Engineer: The target is an Hpt domain-containing protein from an unclassified Sulfitobacter, possibly just one domain of it: MIDWEQISVLKEAVGPSAFEEIIVVFFLEVEEAKSKLRDSRATKTIRDTLHFVKGSALSLGFIEFSEHCLRAEKELALGESMQPVIEDLFTIYEKSKLQFLTSCGSKSRAIAQTAPKFHHS

Our starting nanobody, numbered sequentially along its chain, is: QVQLVETGGGLVQAGGSLRLSCAASGSTFTFDSMGWFRQAPGKEREFVATITSYGGRAYYADSVKGRFTISRDNGKNMVYLQMHSLKPEDTAIYYCAAGDDNGYIFNGEAEYWGQGTQVTVSS

Here is the predicted structure of the unmutated complex.
Amino acid sequence: MIDWEQISVLKEAVGPSAFEEIIVVFFLEVEEAKSKLRDSRATKTIRDTLHFVKGSALSLGFIEFSEHCLRAEKELALGESMQPVIEDLFTIYEKSKLQFLTSCGSKSRAIAQTAPKFHHS
Amino acid sequence: QVQLVETGGGLVQAGGSLRLSCAASGSTFTFDSMGWFRQAPGKEREFVATITSYGGRAYYADSVKGRFTISRDNGKNMVYLQMHSLKPEDTAIYYCAAGDDNGYIFNGEAEYWGQGTQVTVSS
Repeated sequence: MIDWEQISVLKEAVGPSAFEEIIVVFFLEVEEAKSKLRDSRATKTIRDTLHFVKGSALSLGFIEFSEHCLRAEKELALGESMQPVIEDLFTIYEKSKLQFLTSCGSKSRAIAQTAPKFHHS
Repeated sequence: QVQLVETGGGLVQAGGSLRLSCAASGSTFTFDSMGWFRQAPGKEREFVATITSYGGRAYYADSVKGRFTISRDNGKNMVYLQMHSLKPEDTAIYYCAAGDDNGYIFNGEAEYWGQGTQVTVSS
């Protein structure tokens, strides 16, 4: 579930070009977070990554994904096995991303090109 | 008790440059995001730029992109705004903002705000 009113408010507040960049970078940040969540053995790293992605998702109106991040934080605190939790989280992310791209109706080339070729720097 | 203090505001001619600084005191943790907002007389406060601790990524409003650069000193809770090619439309009070739980602060929901520094750009 995506909060489309919040997305609309954000787009108006920052402008259309900045909005496209923010969404593209958010998707890239989640891809980086997925690598950390799959590879890390450190509870602090996993917790910090989940916390950051939760806040970022909430800020952008990705409310279902943010709720799953929160659930994953709670399960980490309880000592649960994280592999199935993290894979469920990635599934919800991909679903939310698809919902966004489909419903956006955007002709934005930057958003449509959120494949791995975008560079952070 | 967290306090954000902006410095570097002033009067500058159109086309000129200024650098704003913001120092956070009273906190022992790194904020998830720090950023800059501005408010011109008679207008609502608007987003200017933000930078995150996670990945160190910067984001800008369309109105300032290419002219302003945000940076931060990781670990010191300091943020800077380098402004070039200033226009009269950039005249405003500039506020530093910080958030510790939100990831981004684009929508003005930051937990901490400074008192502001005046930037005036004359034509």

Where is the site?

Analyst: On a mostly helical surface, within target stretches Q6 to K36 and D48 to L60. All structures and outcomes here are model predictions, untested by experiment. Each nanobody mutant is compared with the parent sequence, the best design so far.

Engineer: The starting nanobody has no reliable pose, so no contacts can be assigned. Does R57->G + F106->H, in CDR2 and CDR3, leave binding unchanged?

Analyst: No, predicted binding goes down, and the pose remains uncertain.

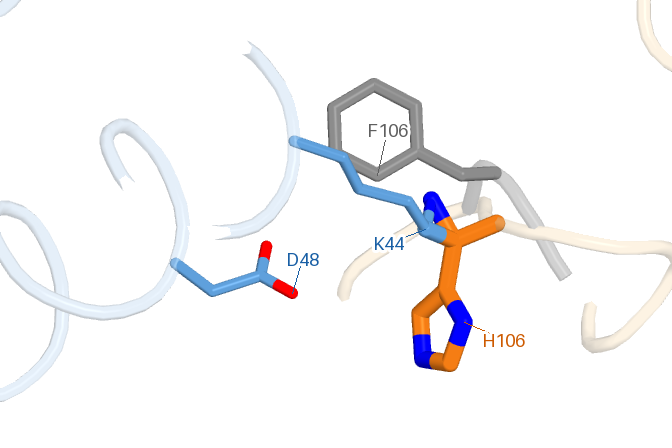
F106->H near target K44 and D48, with the old binder overlaid on the new pose, the old side chain gray, the new orange and target residues blue. Only one of the repeated predictions is pictured each time, with dashes for its possible hydrogen bonds; the description keeps to bonds found in a majority of the models.

Engineer: Should Y54->G + Y59->N, both in CDR2, be considered a gain-of-binding variant?

Analyst: No, it is predicted to lose binding. Two aromatic rings disappear, but without a dependable pose the cause is unclear.

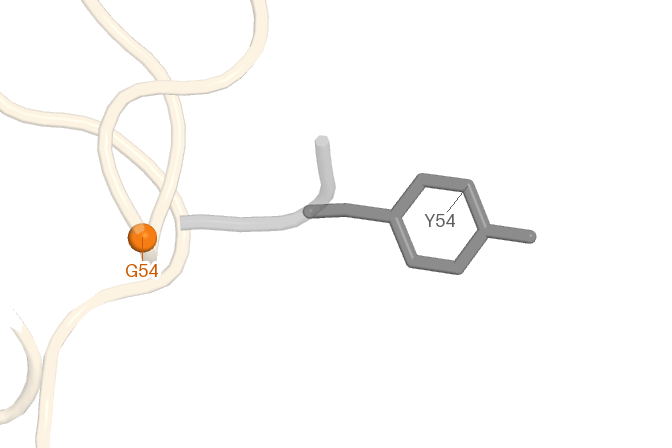
Y54->G, with the old binder overlaid on the new pose and no target residue close enough to draw.

Engineer: What's the verdict on Y54->W + Y59->R?

Analyst: Unfavourable, with weaker predicted binding and still no settled placement.

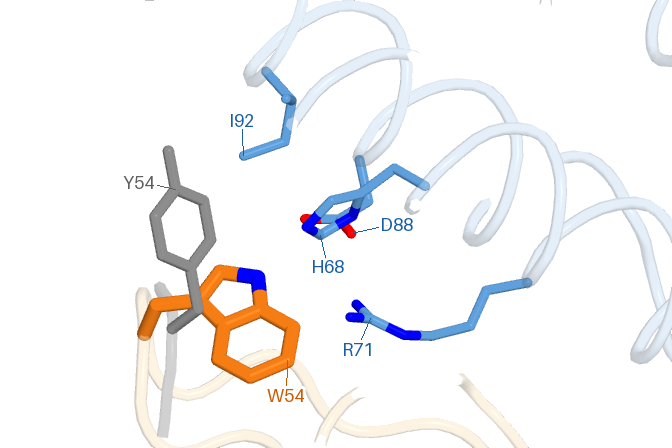
Y54->W near target H68, R71, D88 and I92, with the old binder overlaid on the new pose.

Engineer: Does F106->Y, adding one hydroxyl, leave binding unchanged?

Analyst: No, modelled binding falls, with no trustworthy contacts to explain why.

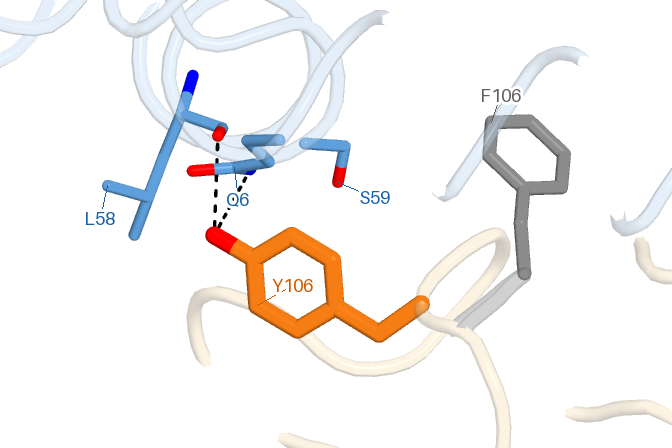
F106->Y near target Q6, L58 and S59, with the old binder overlaid on the new pose.

Engineer: Is Y54->W + Y104->N, in CDR2 and CDR3, a gain-of-binding variant?

Analyst: No, it loses predicted binding and remains poorly placed. The starting sequence stays the parent.

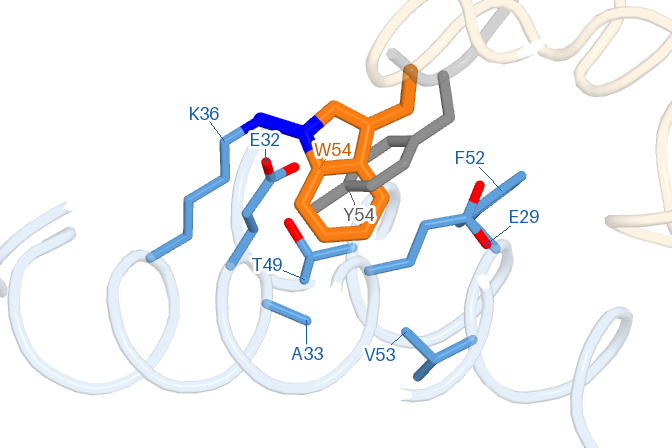
Y54->W near target E29, E32, K36 and F52.

Engineer: What's the verdict on Y59->F + E109->F, in CDR2 and CDR3?

Analyst: Favourable: predicted binding improves, making this the parent sequence. A credible pose emerges, with F59 against target E21, I22 and V25, and F109 against target S59. Shedding a hydroxyl and a charge probably makes these positions easier to bury, though their contributions aren't separated here.

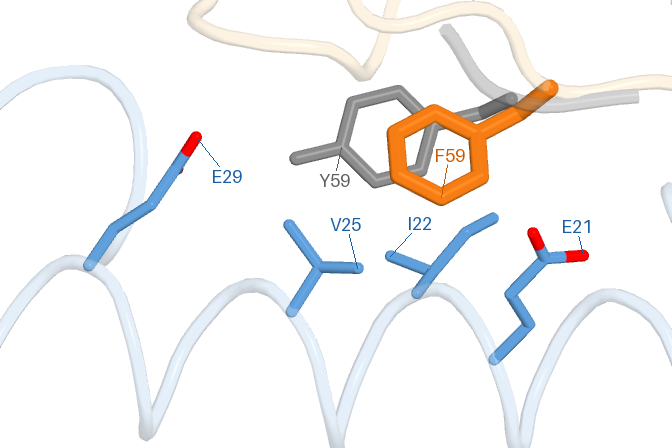
Y59->F beside target E21, I22, V25 and E29.

Engineer: Our CDR1 residue D32 grazes target H51, while F59 rests on target E21, I22 and V25. Does D32->E + F59->H leave binding unchanged?

Analyst: No, computed binding drops. Our E32 reaches target F52 and our D101 meets target H51, but H59 keeps only target I22 and V25. Polar histidine may suit that greasy patch less well, although either mutation could be responsible.

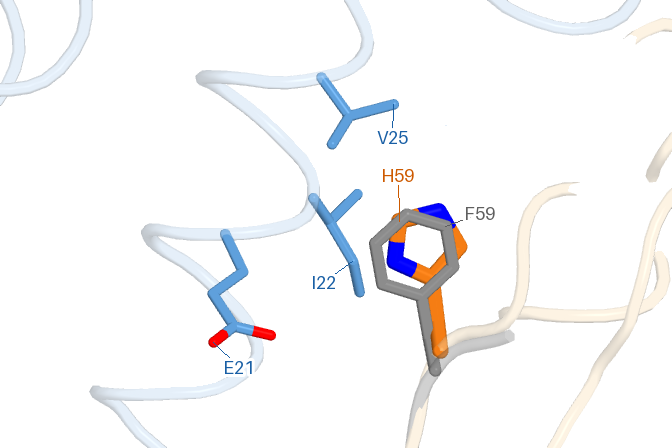
F59->H beside target E21, I22 and V25.

Engineer: G99 in CDR3 has no persistent target contact. Should G99->R count as a gain?

Analyst: No, predicted binding is about neutral, so the parent stays. The arginine finds no lasting partner either. Our D62 picks up target A18, while F59 loses target E21.

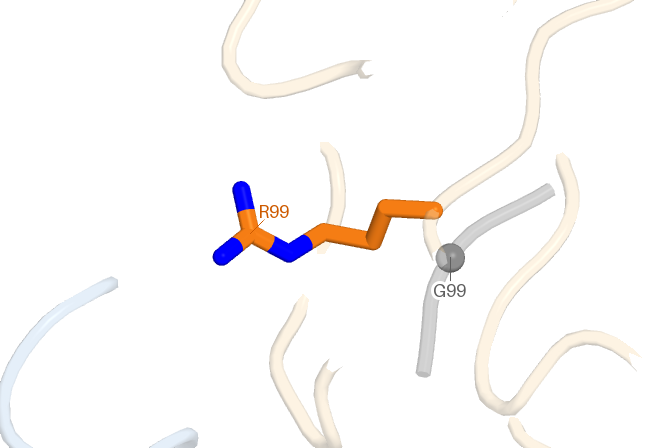
G99->R, with no target residue close enough to draw.

Engineer: N102 in CDR3 brushes target G55 and S59. What's the verdict on N102->G?

Analyst: Favourable: modelled binding improves, and we carry it forward. G102 hydrogen-bonds through its backbone to target H51, although F109 leaves target S59. Removing the side chain probably lets the loop approach the helix more closely.

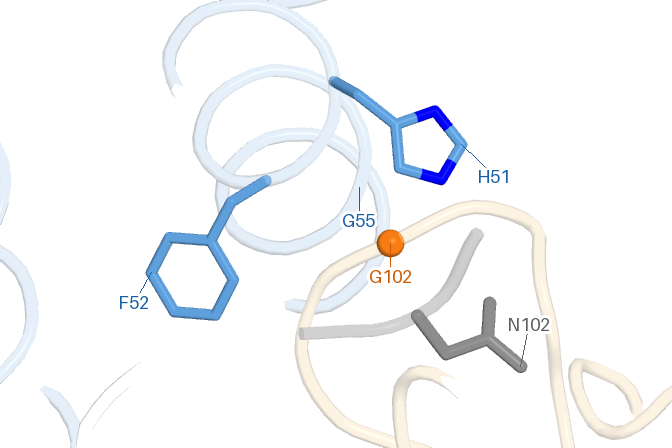
N102->G near target H51, F52 and G55, with the old binder overlaid on the new pose.

Engineer: In CDR3, G103 skims target F52, G55 and S56, and F106 sits against target L10, V14, I22 and S59. Does G103->N + F106->Y leave binding unchanged?

Analyst: No, predicted binding declines. N103 contacts target F52 and hydrogen-bonds to target S56, Y106 trades target S59 for L60, and our K65 bonds to target S17. However, G102 loses its backbone bond and R57 leaves target E29. The added bulk may displace the loop.

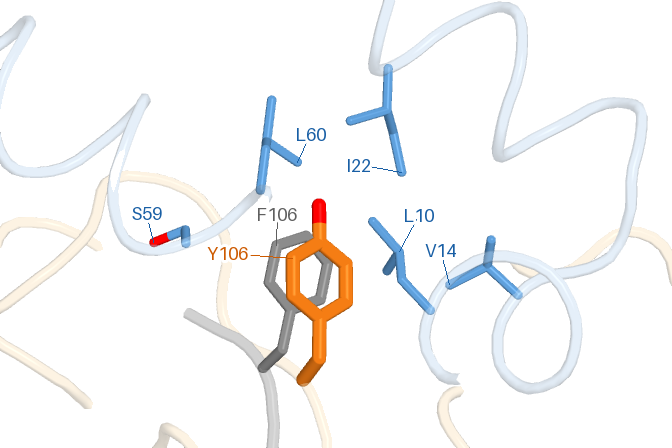
F106->Y among target L10, V14, I22, S59 and L60.

Engineer: F59 covers target E21, I22 and V25, and G102 bonds to target H51. Is F59->R + G102->Y a gain-of-binding variant?

Analyst: No, the predicted loss is large, and there is no longer a reliable pose. Charge on a hydrophobic patch and a ring where the backbone approaches closely are both plausible causes.

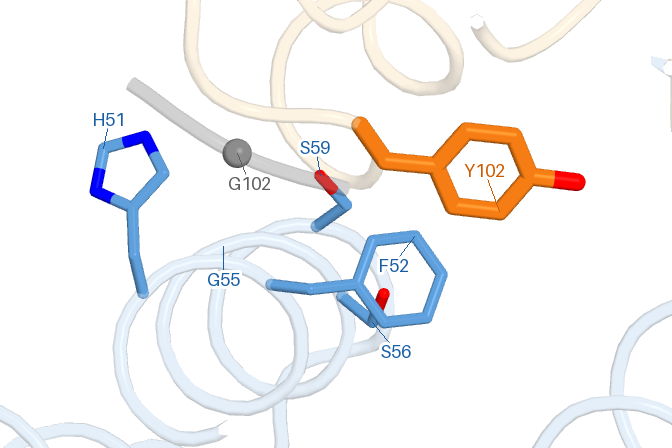
G102->Y near target H51, F52, G55, S56 and S59, with the mutant overlaid on the parent's pose.

Engineer: Our G55 in CDR2 has no regular partner, and D101 in CDR3 lightly touches target H51, K54 and G55. What's the verdict on G55->R + D101->S?

Analyst: Favourable: computed binding improves, giving a new parent sequence. R55 forms a salt bridge with target E32, despite the like charge of target K36 nearby. S101 keeps the same light contacts, F109 regains target S59, and Y104 loses its backbone bond to that serine. The salt bridge is a plausible reason, but neither mutation appears alone.

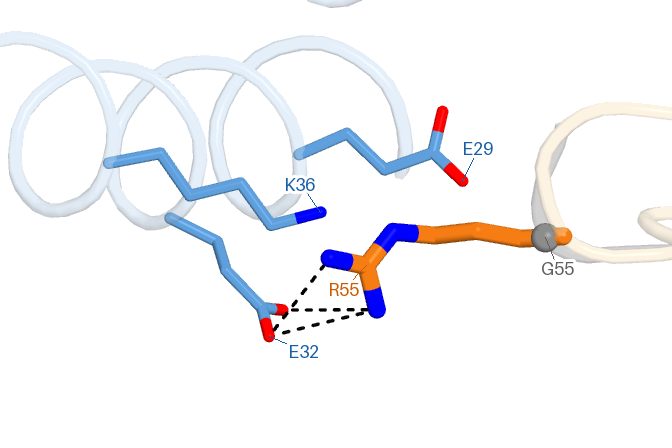
G55->R beside target E29, E32 and K36.

Engineer: Our G103 still skims target F52, G55 and S56. Does G103->S leave binding unchanged?

Analyst: No, predicted binding falls sharply. Serine only grazes target G55 and S56. Y104 gains target F26, but G102 loses its bond to target H51 and F109 loses target S59. The loop probably needs glycine's small size or backbone freedom here.

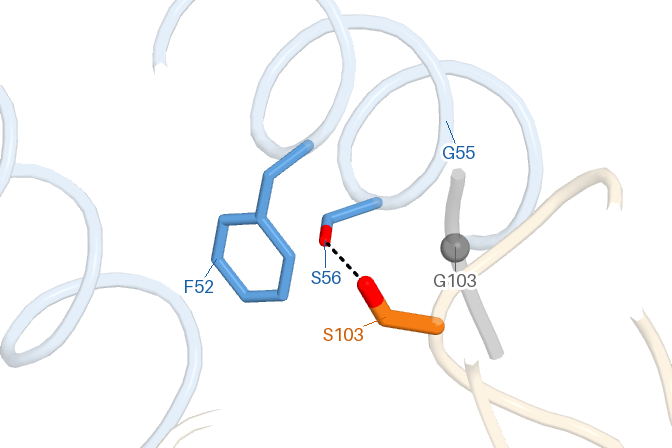
G103->S beside target F52, G55 and S56.

Engineer: With F59 against target E21, I22 and V25, should the reversion F59->Y count as a gain?

Analyst: No, it brings a large predicted loss. Tyrosine keeps target I22 and V25 but loses E21, while F106 gains target L60. Only a hydroxyl differs, which suggests this spot wants a wholly nonpolar ring.

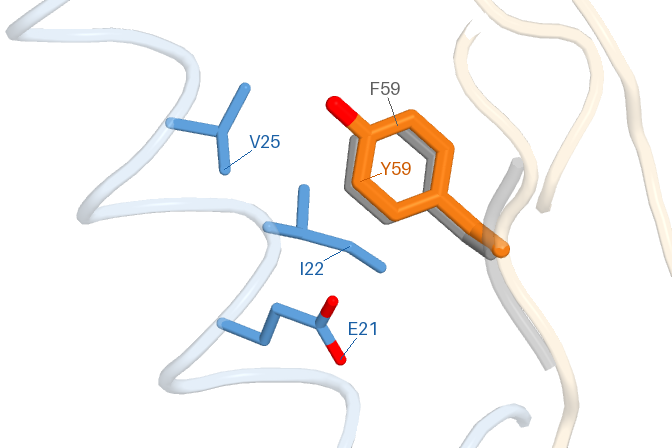
F59->Y beside target E21, I22 and V25.

Engineer: G102 has its backbone bond to target H51. What's the verdict on G102->E?

Analyst: Unfavourable, with weaker modelled binding. That bond goes, and glutamate merely brushes target G55 and S59, as asparagine does. F109 loses target Q6 and S59, while our D32 gains packing on target H51, and Y104 and F106 pick up target S59. A side chain here seems to shift the loop.

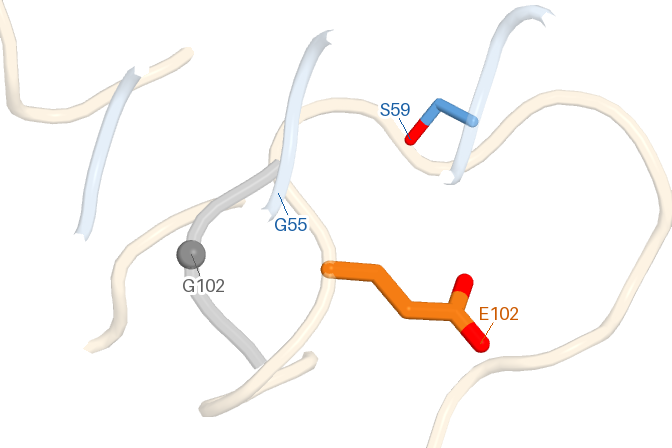
G102->E near target G55 and S59, with the old binder overlaid on the new pose.

Engineer: G99 still lacks a lasting contact. Does G99->R leave binding unchanged in the current parent?

Analyst: No, predicted binding goes up, and this becomes the parent sequence. R99 lightly touches target G55 and L58, F106 gains target L60, and Y104 loses target S56. Those contacts hardly explain the gain. The mutations adopted since its neutral showing may have reshaped its surroundings.

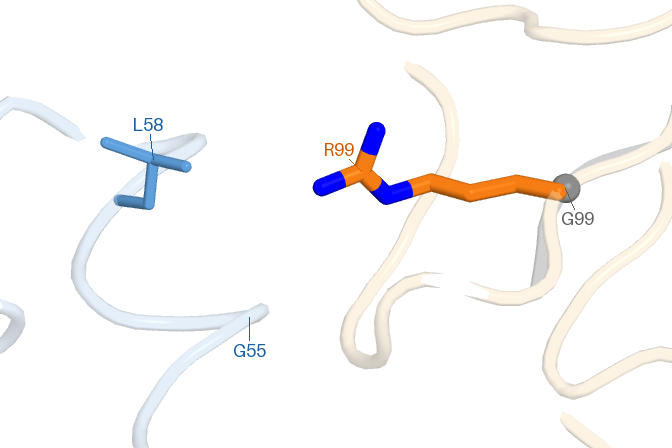
G99->R near target G55 and L58.

Engineer: D100 in CDR3 grazes target H51, and G103 skims target F52, G55 and S56. Is D100->S + G103->S a gain-of-binding variant?

Analyst: No, it loses heavily in the predictions. S100 has no steady partner. S103 contacts target F52 and hydrogen-bonds to target E29 and S56, and R99 bonds to the backbone of target G55. But our D32 loses its bond to target H51, and Y54 gives up target K36 and F52 for target E32. As with G103->S alone, the serine at 103 may disturb the loop.

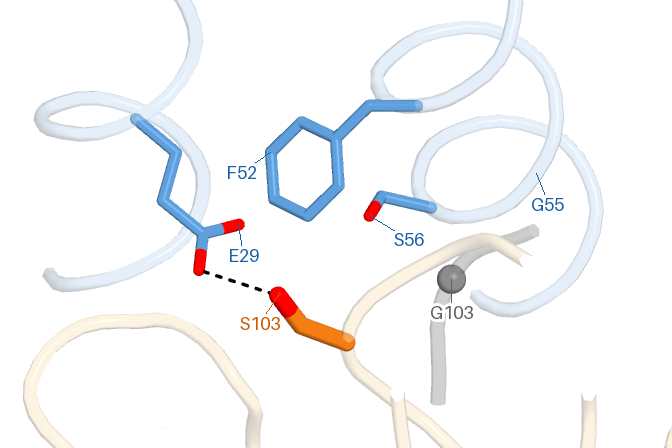
G103->S beside target E29, F52, G55 and S56.

Engineer: F59 lies on target E21, I22 and V25, while Y104 hydrogen-bonds to target E29 and rests on target F52. What's the verdict on F59->Y + Y104->F?

Analyst: Unfavourable, with much weaker predicted binding. Y59 again loses target E21, and F104 exchanges its former contacts for a backbone bond to target S59. Our D62, G102 and F106 lose target A18, H51 and L60, respectively. F59->Y is damaging by itself, so the cost of removing the Y104 hydroxyl is uncertain.

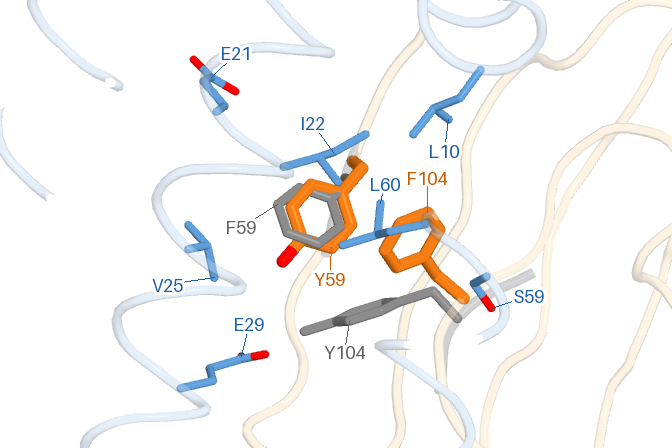
F59->Y + Y104->F, with target L10, E21, I22, V25, E29, S59 and L60.

Engineer: Which design comes out best overall?

Analyst: The one carrying G55->R + Y59->F + G99->R + D101->S + N102->G + E109->F, with a confidently modelled interface and far better predicted binding than the start: QVQLVETGGGLVQAGGSLRLSCAASGSTFTFDSMGWFRQAPGKEREFVATITSYRGRAFYADSVKGRFTISRDNGKNMVYLQMHSLKPEDTAIYYCAARDSGGYIFNGFAEYWGQGTQVTVSS

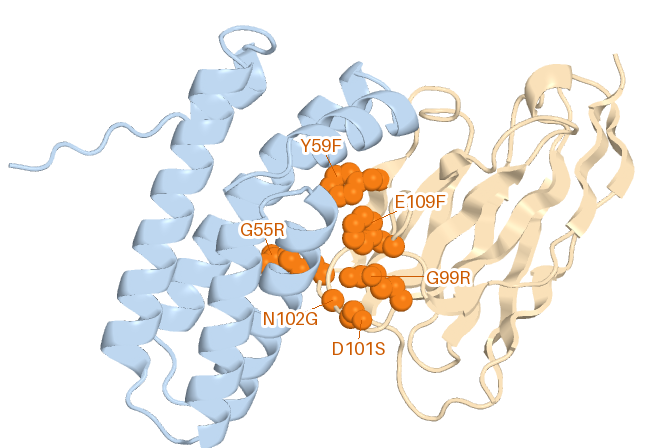
The final complex, with the target pale blue, the nanobody pale orange and side chains differing from the start as orange spheres.

Engineer: So what does this target want from a binder?

Analyst: The predictions favour nonpolar rings in the hydrophobic core of the site: F59 on target I22 and V25, F106 on target L10, I22 and L60, and F109 by target Q6, L58 and S59. Framework F47 adds packing on target V14.

They favour positive partners for the target's glutamates: R55 for E32, R57 for E29 and framework K65 for E21. Our Y54 and Y104 pack on target F52 and hydrogen-bond to target K36 and E29, respectively. Our D32 bonds to target H51, and framework D62 to the target backbone at V14, S17 and A18. Most of these roles rest on modelled contacts rather than single mutations.

In CDR3, they favour glycine at 102 and 103, letting the backbone reach target H51, and arginine at 99 in the later background. Avoid side chains at those two glycines and polar groups at 59, and distrust new hydrogen bonds that come at the expense of established contacts.